Interviewer: The target is beta-mammal toxin Css4: MNSLLMITACLALVGTVWAKEGYLVNSYTGCKFECFKLGDNDYCLRECRQQYGKGSGGYCYAFGCWCTHLYEQAVVWPLPNKTCNGK

The starting nanobody is: EVQLVESGGGLVQPGGSLTLSCAASGFNLNYEVVAWYRQAPGKKRELVAGIRLFGEKKYMDSVKGRFTISRDNAKNSVYLQMNSLRAEDTAVYYCATVLTGRPRLTVVWGQGTLVTVSS

In silico complex, binder last:
């Protein structure tokens, strides 16, 4: 193992590690995706995967859809210049 | 102190009605998601109904048409009107919401109110 090519590949993978988490956000409204069934939640899983790709996870955390295994540049709640009607 | 308090539970005959109340103190419910959950003995706690930030409502299938969730902003309260009660509705009922204040999000649960539907 461990050629210079393998070291370079490992460094590139560090740049693509999918460790980011955050609330799923509607980019038009700035609102979180609300959920009621806390914990395992098929709606949140489906919506997280639709927004961020099939490698992501999702569950209902504190009544909002929380997405996991996101790439670092993924856009999550809150949006910098848009709020959900005073939220 | 931040608190949710449920009330309105009791013993009722099958086919009867009860109104549960969820009153908040120490914070404002007006713009929060609120959910009612219930837990029967020996069973997992389950969602009953929810009301969204802007008033949209959701119900579990077994209570649709019998239960109505509502919000009274002036009383800082959320209600669950339960009609056509059945023995299977026997449970401790809890309301829950999220605090969005700093430094972190926290789910707040009430202590629960017992509903018994029995002949």
């Amino acid at each position: 193992m461990n050629s210079l090519l393998m070291i370079t590949a490992c460094l590139a993978l560090v740049g693509t590690v999918w460790a980011k988490e955050g609330y799923l956000v509607n980019s038009y409204t700035g609102c979180k995706f609300e959920c009621f069934k806390l914990g395992d939640n098929d709606y949140c899983l489906r919506e997280c995967r639709q927004q961020y790709g099939k490698g992501s996870g999702g569950y209902c955390y504190a009544f909002g859809c929380w997405c996991t295994h996101l790439y670092e540049q993924a856009v999550v709640w809150p949006l910098p210049n848009k709020t959900c009607n005073g939220k | 102190e931040v608190q949710l308090v449920e009330s309105g539970g009791g013993l009722v005959q099958p086919g009867g009605s009860l109104t549960l109340s969820c009153a908040a103190s120490g914070f404002n419910l007006n713009y929060e998601v609120v959910a009612w959950y219930r837990q029967a003995p020996g069973k997992k706690r389950e969602l009953v109904a929810g009301i969204r930030l802007f008033g949209e409502k959701k119900y579990m299938d077994s209570v649709k048409g019998r239960f109505t969730i509502s919000r009274d902003n002036a009383k800082n309260s959320v209600y669950l009107q339960m009609n056509s009660l059945r023995a299977e509705d026997t449970a401790v009922y809890y309301c829950a919401t999220v605090l969005t204040g700093r430094p972190r999000l926290t789910v707040v649960w009430g202590q629960g109110t017992l509903v018994t539907v029995s002949s």

Every structure and binding outcome here comes from computation, not measurement.

The first candidate is I51Y, numbering sequentially along the chain. How does it fare?

Designer: It comes out behind the starting design, our baseline, in the prediction. I51, in the binder's CDR2, only grazes target F36, and with tyrosine there is no reliable binding pose. So faint a contact doesn't explain the loss.

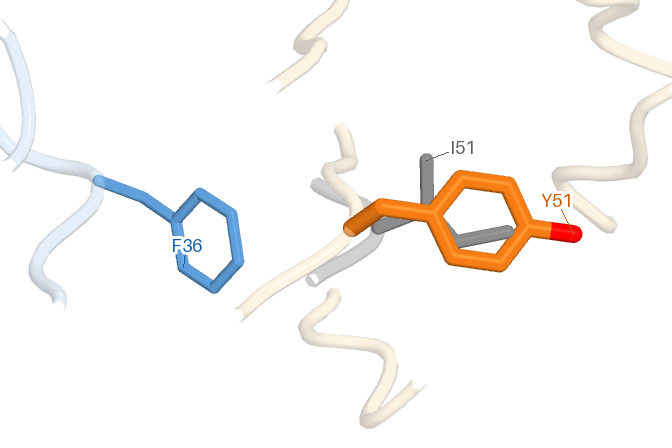
I51Y overlaid on the baseline pose near target F36, with the old side chain gray, the new one orange and the target blue. Here and below, any dashes link polar atoms that lie close in one sampled model; the description keeps to bonds found in a majority of the models.

Interviewer: What about E32D/G50D/K58T?

Designer: It underperforms in silico and cannot be placed with confidence. In the baseline, binder E32 has no steady contact, G50 brushes target F36, and K58 rests against that ring. A charge beside the ring or lost packing could be responsible, but the mutations aren't separated.

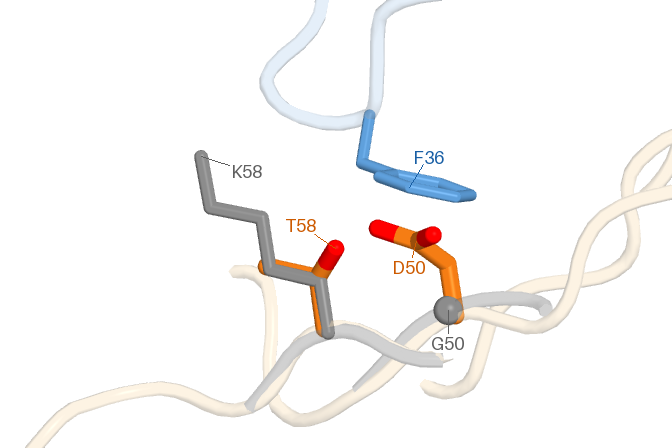
G50D/K58T overlaid on the baseline pose, with target F36.

Interviewer: And Y31F, in CDR1?

Designer: That falls behind in the prediction too. Binder Y31 has no consistent target contact, yet removing its hydroxyl leaves the pose uncertain. The contacts offer no reason.

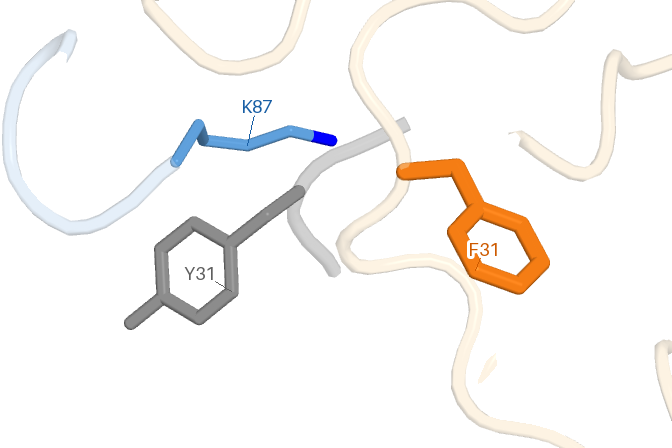
Y31F on the baseline pose, with target K87.

Interviewer: How does A35V do?

Designer: It underperforms in silico. This CDR1 alanine sits against target F63, and valine yields no dependable pose. There may be little room for more than a methyl group.

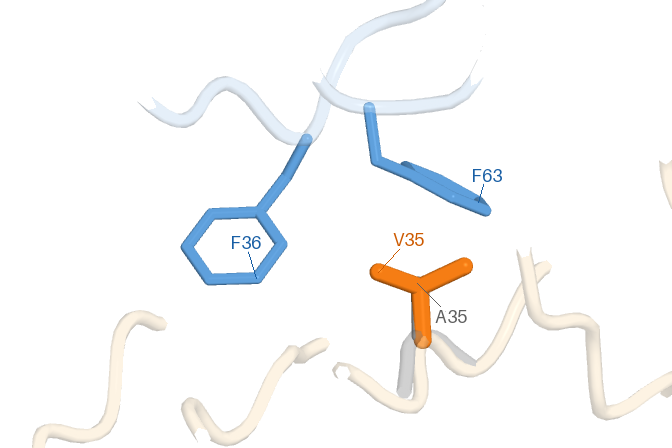
A35V on the baseline pose, with target F36 and F63.

Interviewer: What happens with A96I?

Designer: The prediction puts it behind. A96, in CDR3, also meets target F63, and the isoleucine version has no clear placement. Both side chains are hydrophobic, so crowding seems the likelier problem.

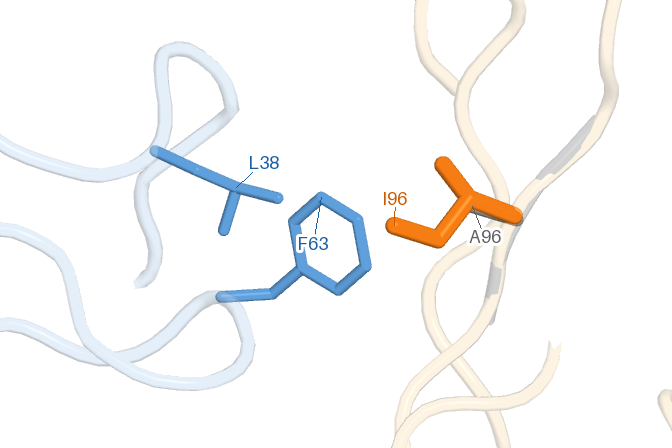
A96I on the baseline pose, with target L38 and F63.

Interviewer: And K58Y?

Designer: It comes out far ahead in the prediction and becomes the baseline. This CDR2 position lies against target F36 before and after, but a tyrosine ring plausibly offers a broader, firmer surface than a flexible, charged lysine. Elsewhere, binder L47 gains contact with target K37, and binder F54 with target C31.

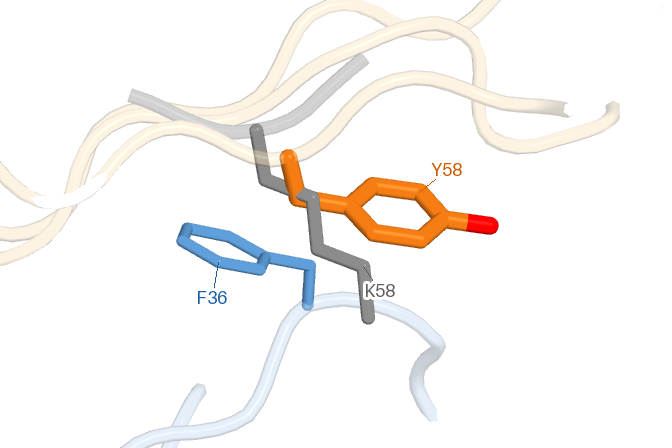
K58Y beside target F36.

Interviewer: What does V33L/A35E/Y58V do?

Designer: It underperforms heavily in silico, with no trustworthy pose. Binder V33 normally touches target E34, F36 and F63, while A35 meets the target's F63 and Y58 its F36. Burying a glutamate or removing the tyrosine ring could each be costly, though neither is isolated.

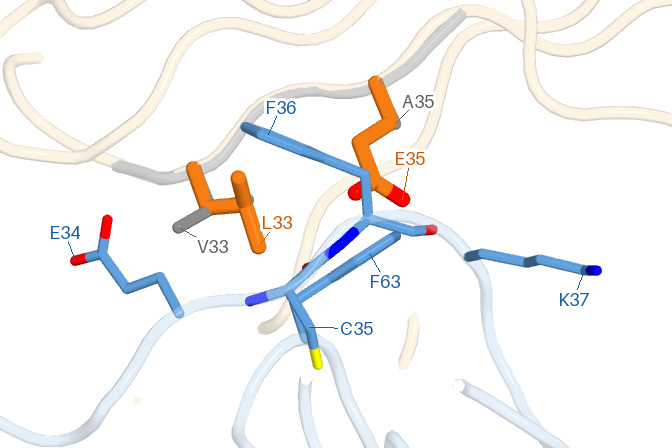
V33L/A35E on the baseline pose, with target E34, F36 and F63.

Interviewer: How about R52I/F54W/Y58F?

Designer: It lands far behind in the prediction. In the baseline, binder R52 hydrogen-bonds to the backbone of target E34 and lies against target E34 and F36. Binder F54 contacts target C31, C84 and N85, and Y58 covers target F36. Isoleucine cannot make arginine's side-chain bond, but without a reliable pose the cause stays open.

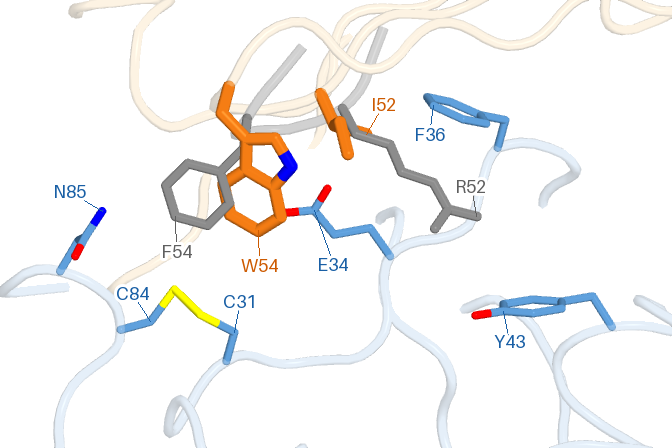
R52I/F54W on the baseline pose, with target C31, E34, F36, C84 and N85.

Interviewer: And V33I/R52Y/L53S?

Designer: This outperforms the baseline in silico, and all three mutations carry forward. I33 keeps valine's contacts with target E34, F36 and F63. Y52 still lies against target E34 and F36, though arginine's hydrogen bond is gone. S53 gives up leucine's contact with target K87, keeps its backbone bond to target E34 and adds a side-chain bond to it. Binder F54 loses target C31, C84 and N85.

A small hydroxyl suits a glutamate partner and may offset those losses, but no single mutation can take the credit.

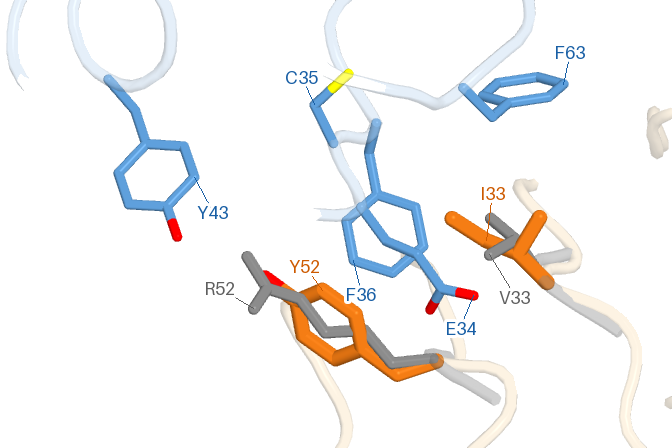
V33I/R52Y with target E34, F36 and F63.

Interviewer: What comes of V34T in the binder?

Designer: It is about level in the prediction, so the baseline stays. Valine and the similarly shaped threonine both just skim target F36, which may be why the added polarity matters little.

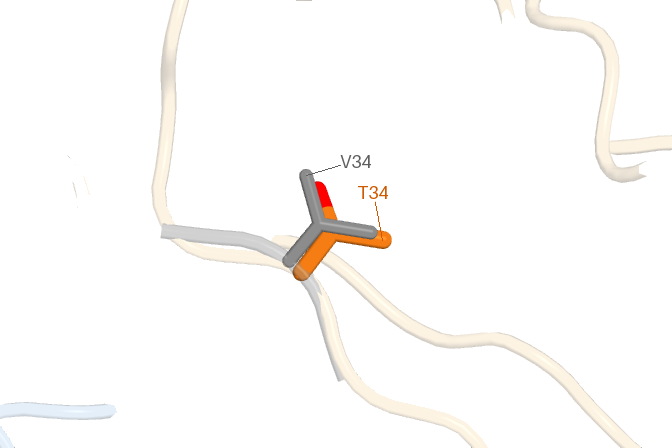
V34T, with no target residue close enough to draw.

Interviewer: And T97D, in CDR3?

Designer: In silico, it underperforms by a wide margin. T97 makes only glancing contact with target F63, and aspartate leaves the pose unresolved. A disturbance at the base of the loop is possible, but the contacts don't show one.

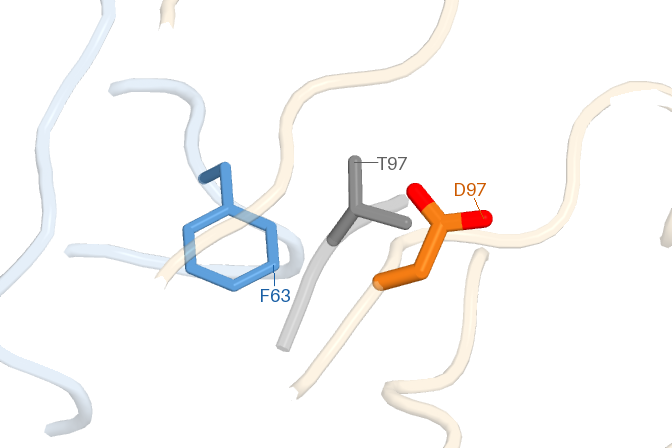
T97D near target F63.

Interviewer: How does S53H/A96Y/V107L compare?

Designer: It comes out far behind in the prediction, without a convincing pose. It replaces the serine bonded to target E34 and enlarges both A96, against target F63, and V107, against target A62 and F63. Crowding is plausible, though each mutation's share is unknown.

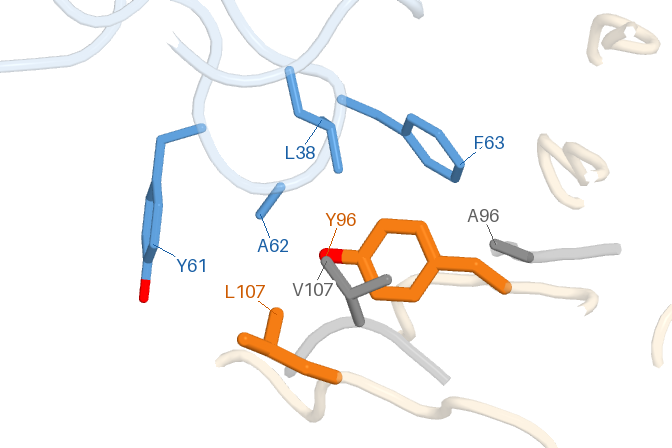
A96Y/V107L with target L38, Y61, A62 and F63.

Interviewer: What about Y52M?

Designer: That underperforms in silico. Tyrosine touches both target E34 and F36, whereas methionine retains only the latter. The broad ring appears better at spanning the pair.

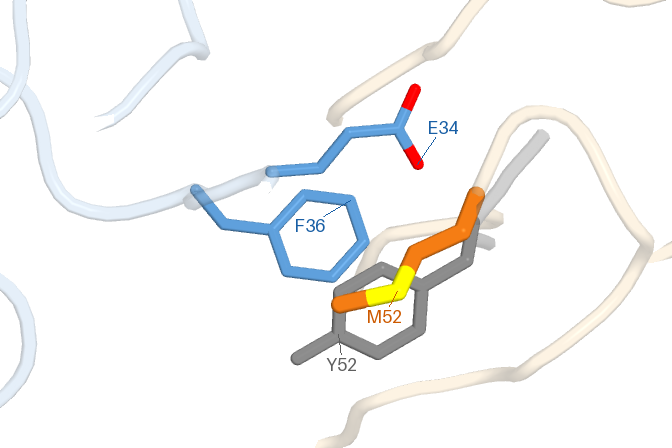
Y52M with target E34 and F36.

Interviewer: And T97I?

Designer: The prediction places it far behind. Threonine's light touch on target F63 gives way to an uncertain pose. Since a charged and a hydrophobic replacement both do poorly, threonine's particular shape and hydroxyl may support the loop.

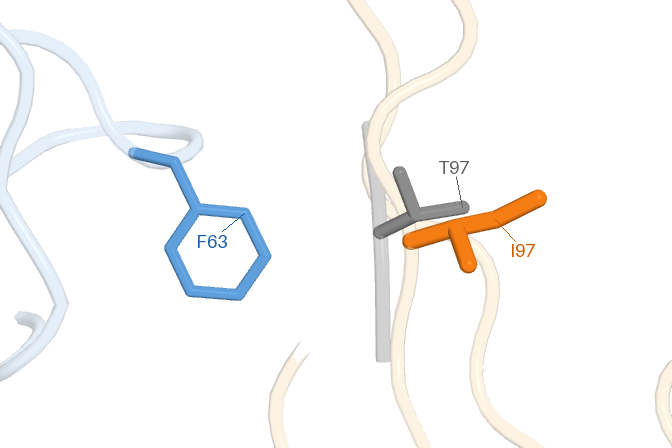
T97I near target F63.

Interviewer: Where does I51F/Y52V/V98I land?

Designer: It underperforms sharply in silico and has no reliable placement. Beforehand, I51 only brushes target F36, and V98 target A62 and F63, while Y52 spans target E34 and F36. Losing that ring fits the Y52M result, but the two enlargements could also contribute.

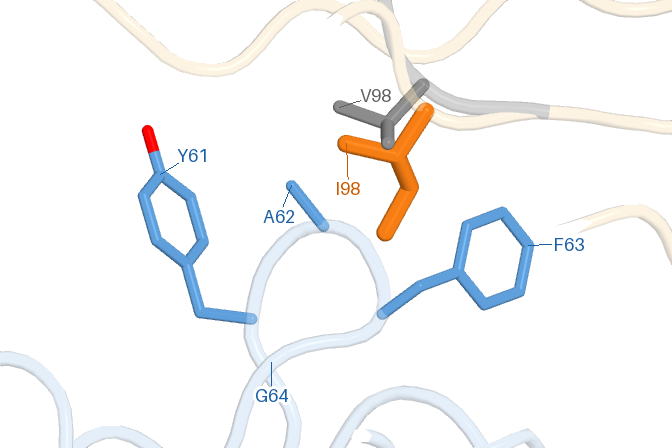
V98I on the baseline pose, with target Y61, A62, F63 and G64.

Interviewer: What happens with L105D?

Designer: It comes out ahead in the prediction and joins the baseline. This CDR3 leucine simply leans on target Y23. Aspartate keeps that contact, hydrogen-bonds to the same tyrosine, forms a salt bridge with target K32 and bonds through its backbone to target Y61. Binder Y37 also gains packing against target L38. A patch offering a hydroxyl and a positive charge seems better matched by a carboxylate than by a hydrocarbon.

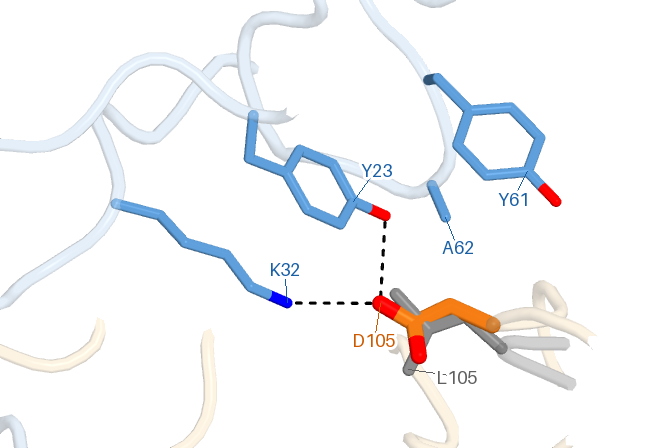
L105D with target Y23, K32, Y61 and A62.

Interviewer: And I51V/A96F/V98A?

Designer: It falls far behind in the prediction. The mutated positions keep their partners: V51 grazes target F36, F96 meets target F63, and A98 meets target A62. Binder A35 even gains target F36. However, D105 loses its hydrogen bonds to target Y23 and Y61, and V107 loses target F63. The size changes may shift CDR3, at a cost to other residues in the loop.

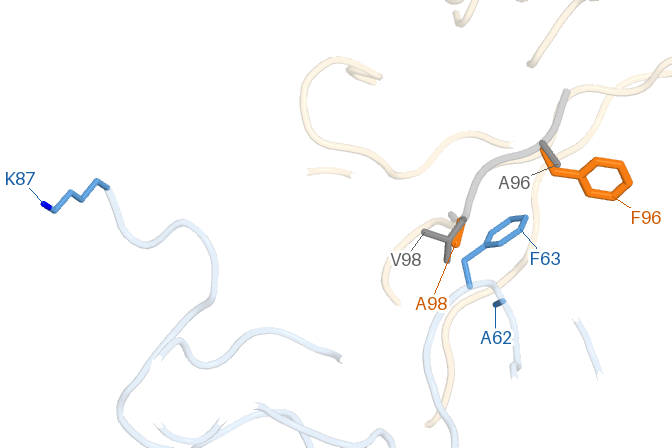
A96F/V98A with target A62, F63 and K87.

Interviewer: How does T97A fare?

Designer: It underperforms in silico, so threonine stays. Both residues scarcely reach target F63, leaving the difference unexplained by contacts. A structural role for threonine would fit all three replacements.

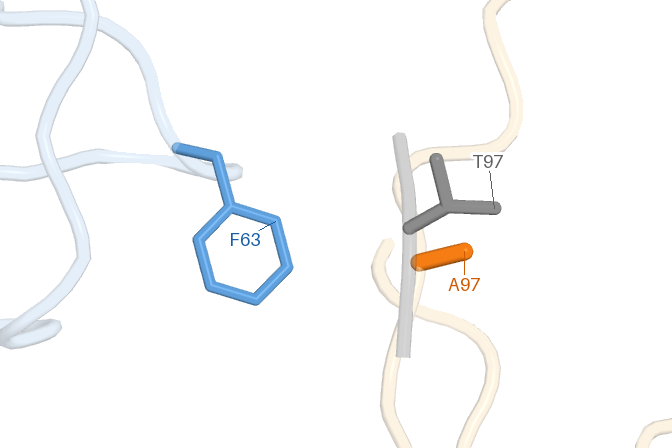
T97A near target F63.

Interviewer: Which design is best overall?

Designer: The one carrying V33I/R52Y/L53S/K58Y/L105D, which is far ahead of the start in the prediction and has a confidently modelled interface: EVQLVESGGGLVQPGGSLTLSCAASGFNLNYEIVAWYRQAPGKKRELVAGIYSFGEKYYMDSVKGRFTISRDNAKNSVYLQMNSLRAEDTAVYYCATVLTGRPRDTVVWGQGTLVTVSS

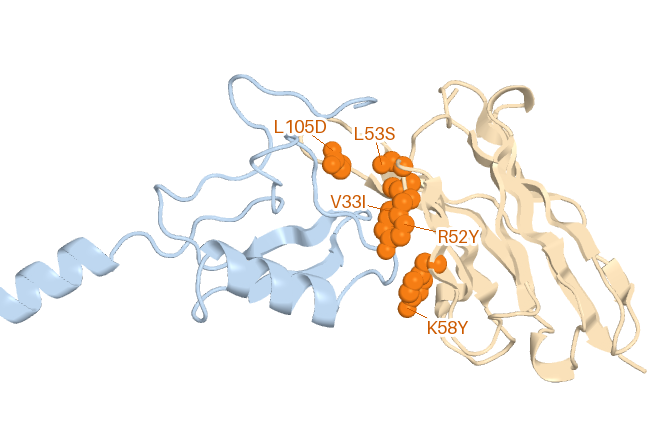
The whole final complex, with the target pale blue, the binder pale orange and the mutated side chains as orange spheres.

Interviewer: What does this target want from a binder?

Designer: The predictions favor close hydrophobic packing around target F36 and F63. Binder I33, L47, Y52 and Y58 surround the first ring, and single mutations support tyrosine over methionine at 52 and over lysine at 58. The second ring meets binder I33, V107 and the small A35 and A96. In the framework, Y37 hydrogen-bonds to the backbone of target F36 and L38, and W109 rests on the latter, though neither binder residue is varied.

Around that core, they favor matched polar groups: aspartate at binder 105 for target Y23 and K32, and possibly serine at 53 for target E34, although that arrives with other mutations.

They favor keeping T97 and avoiding larger side chains at binder 35 and 96 or an aromatic ring at 51. Even positions with little target contact, such as binder Y31, can carry a predicted cost when changed.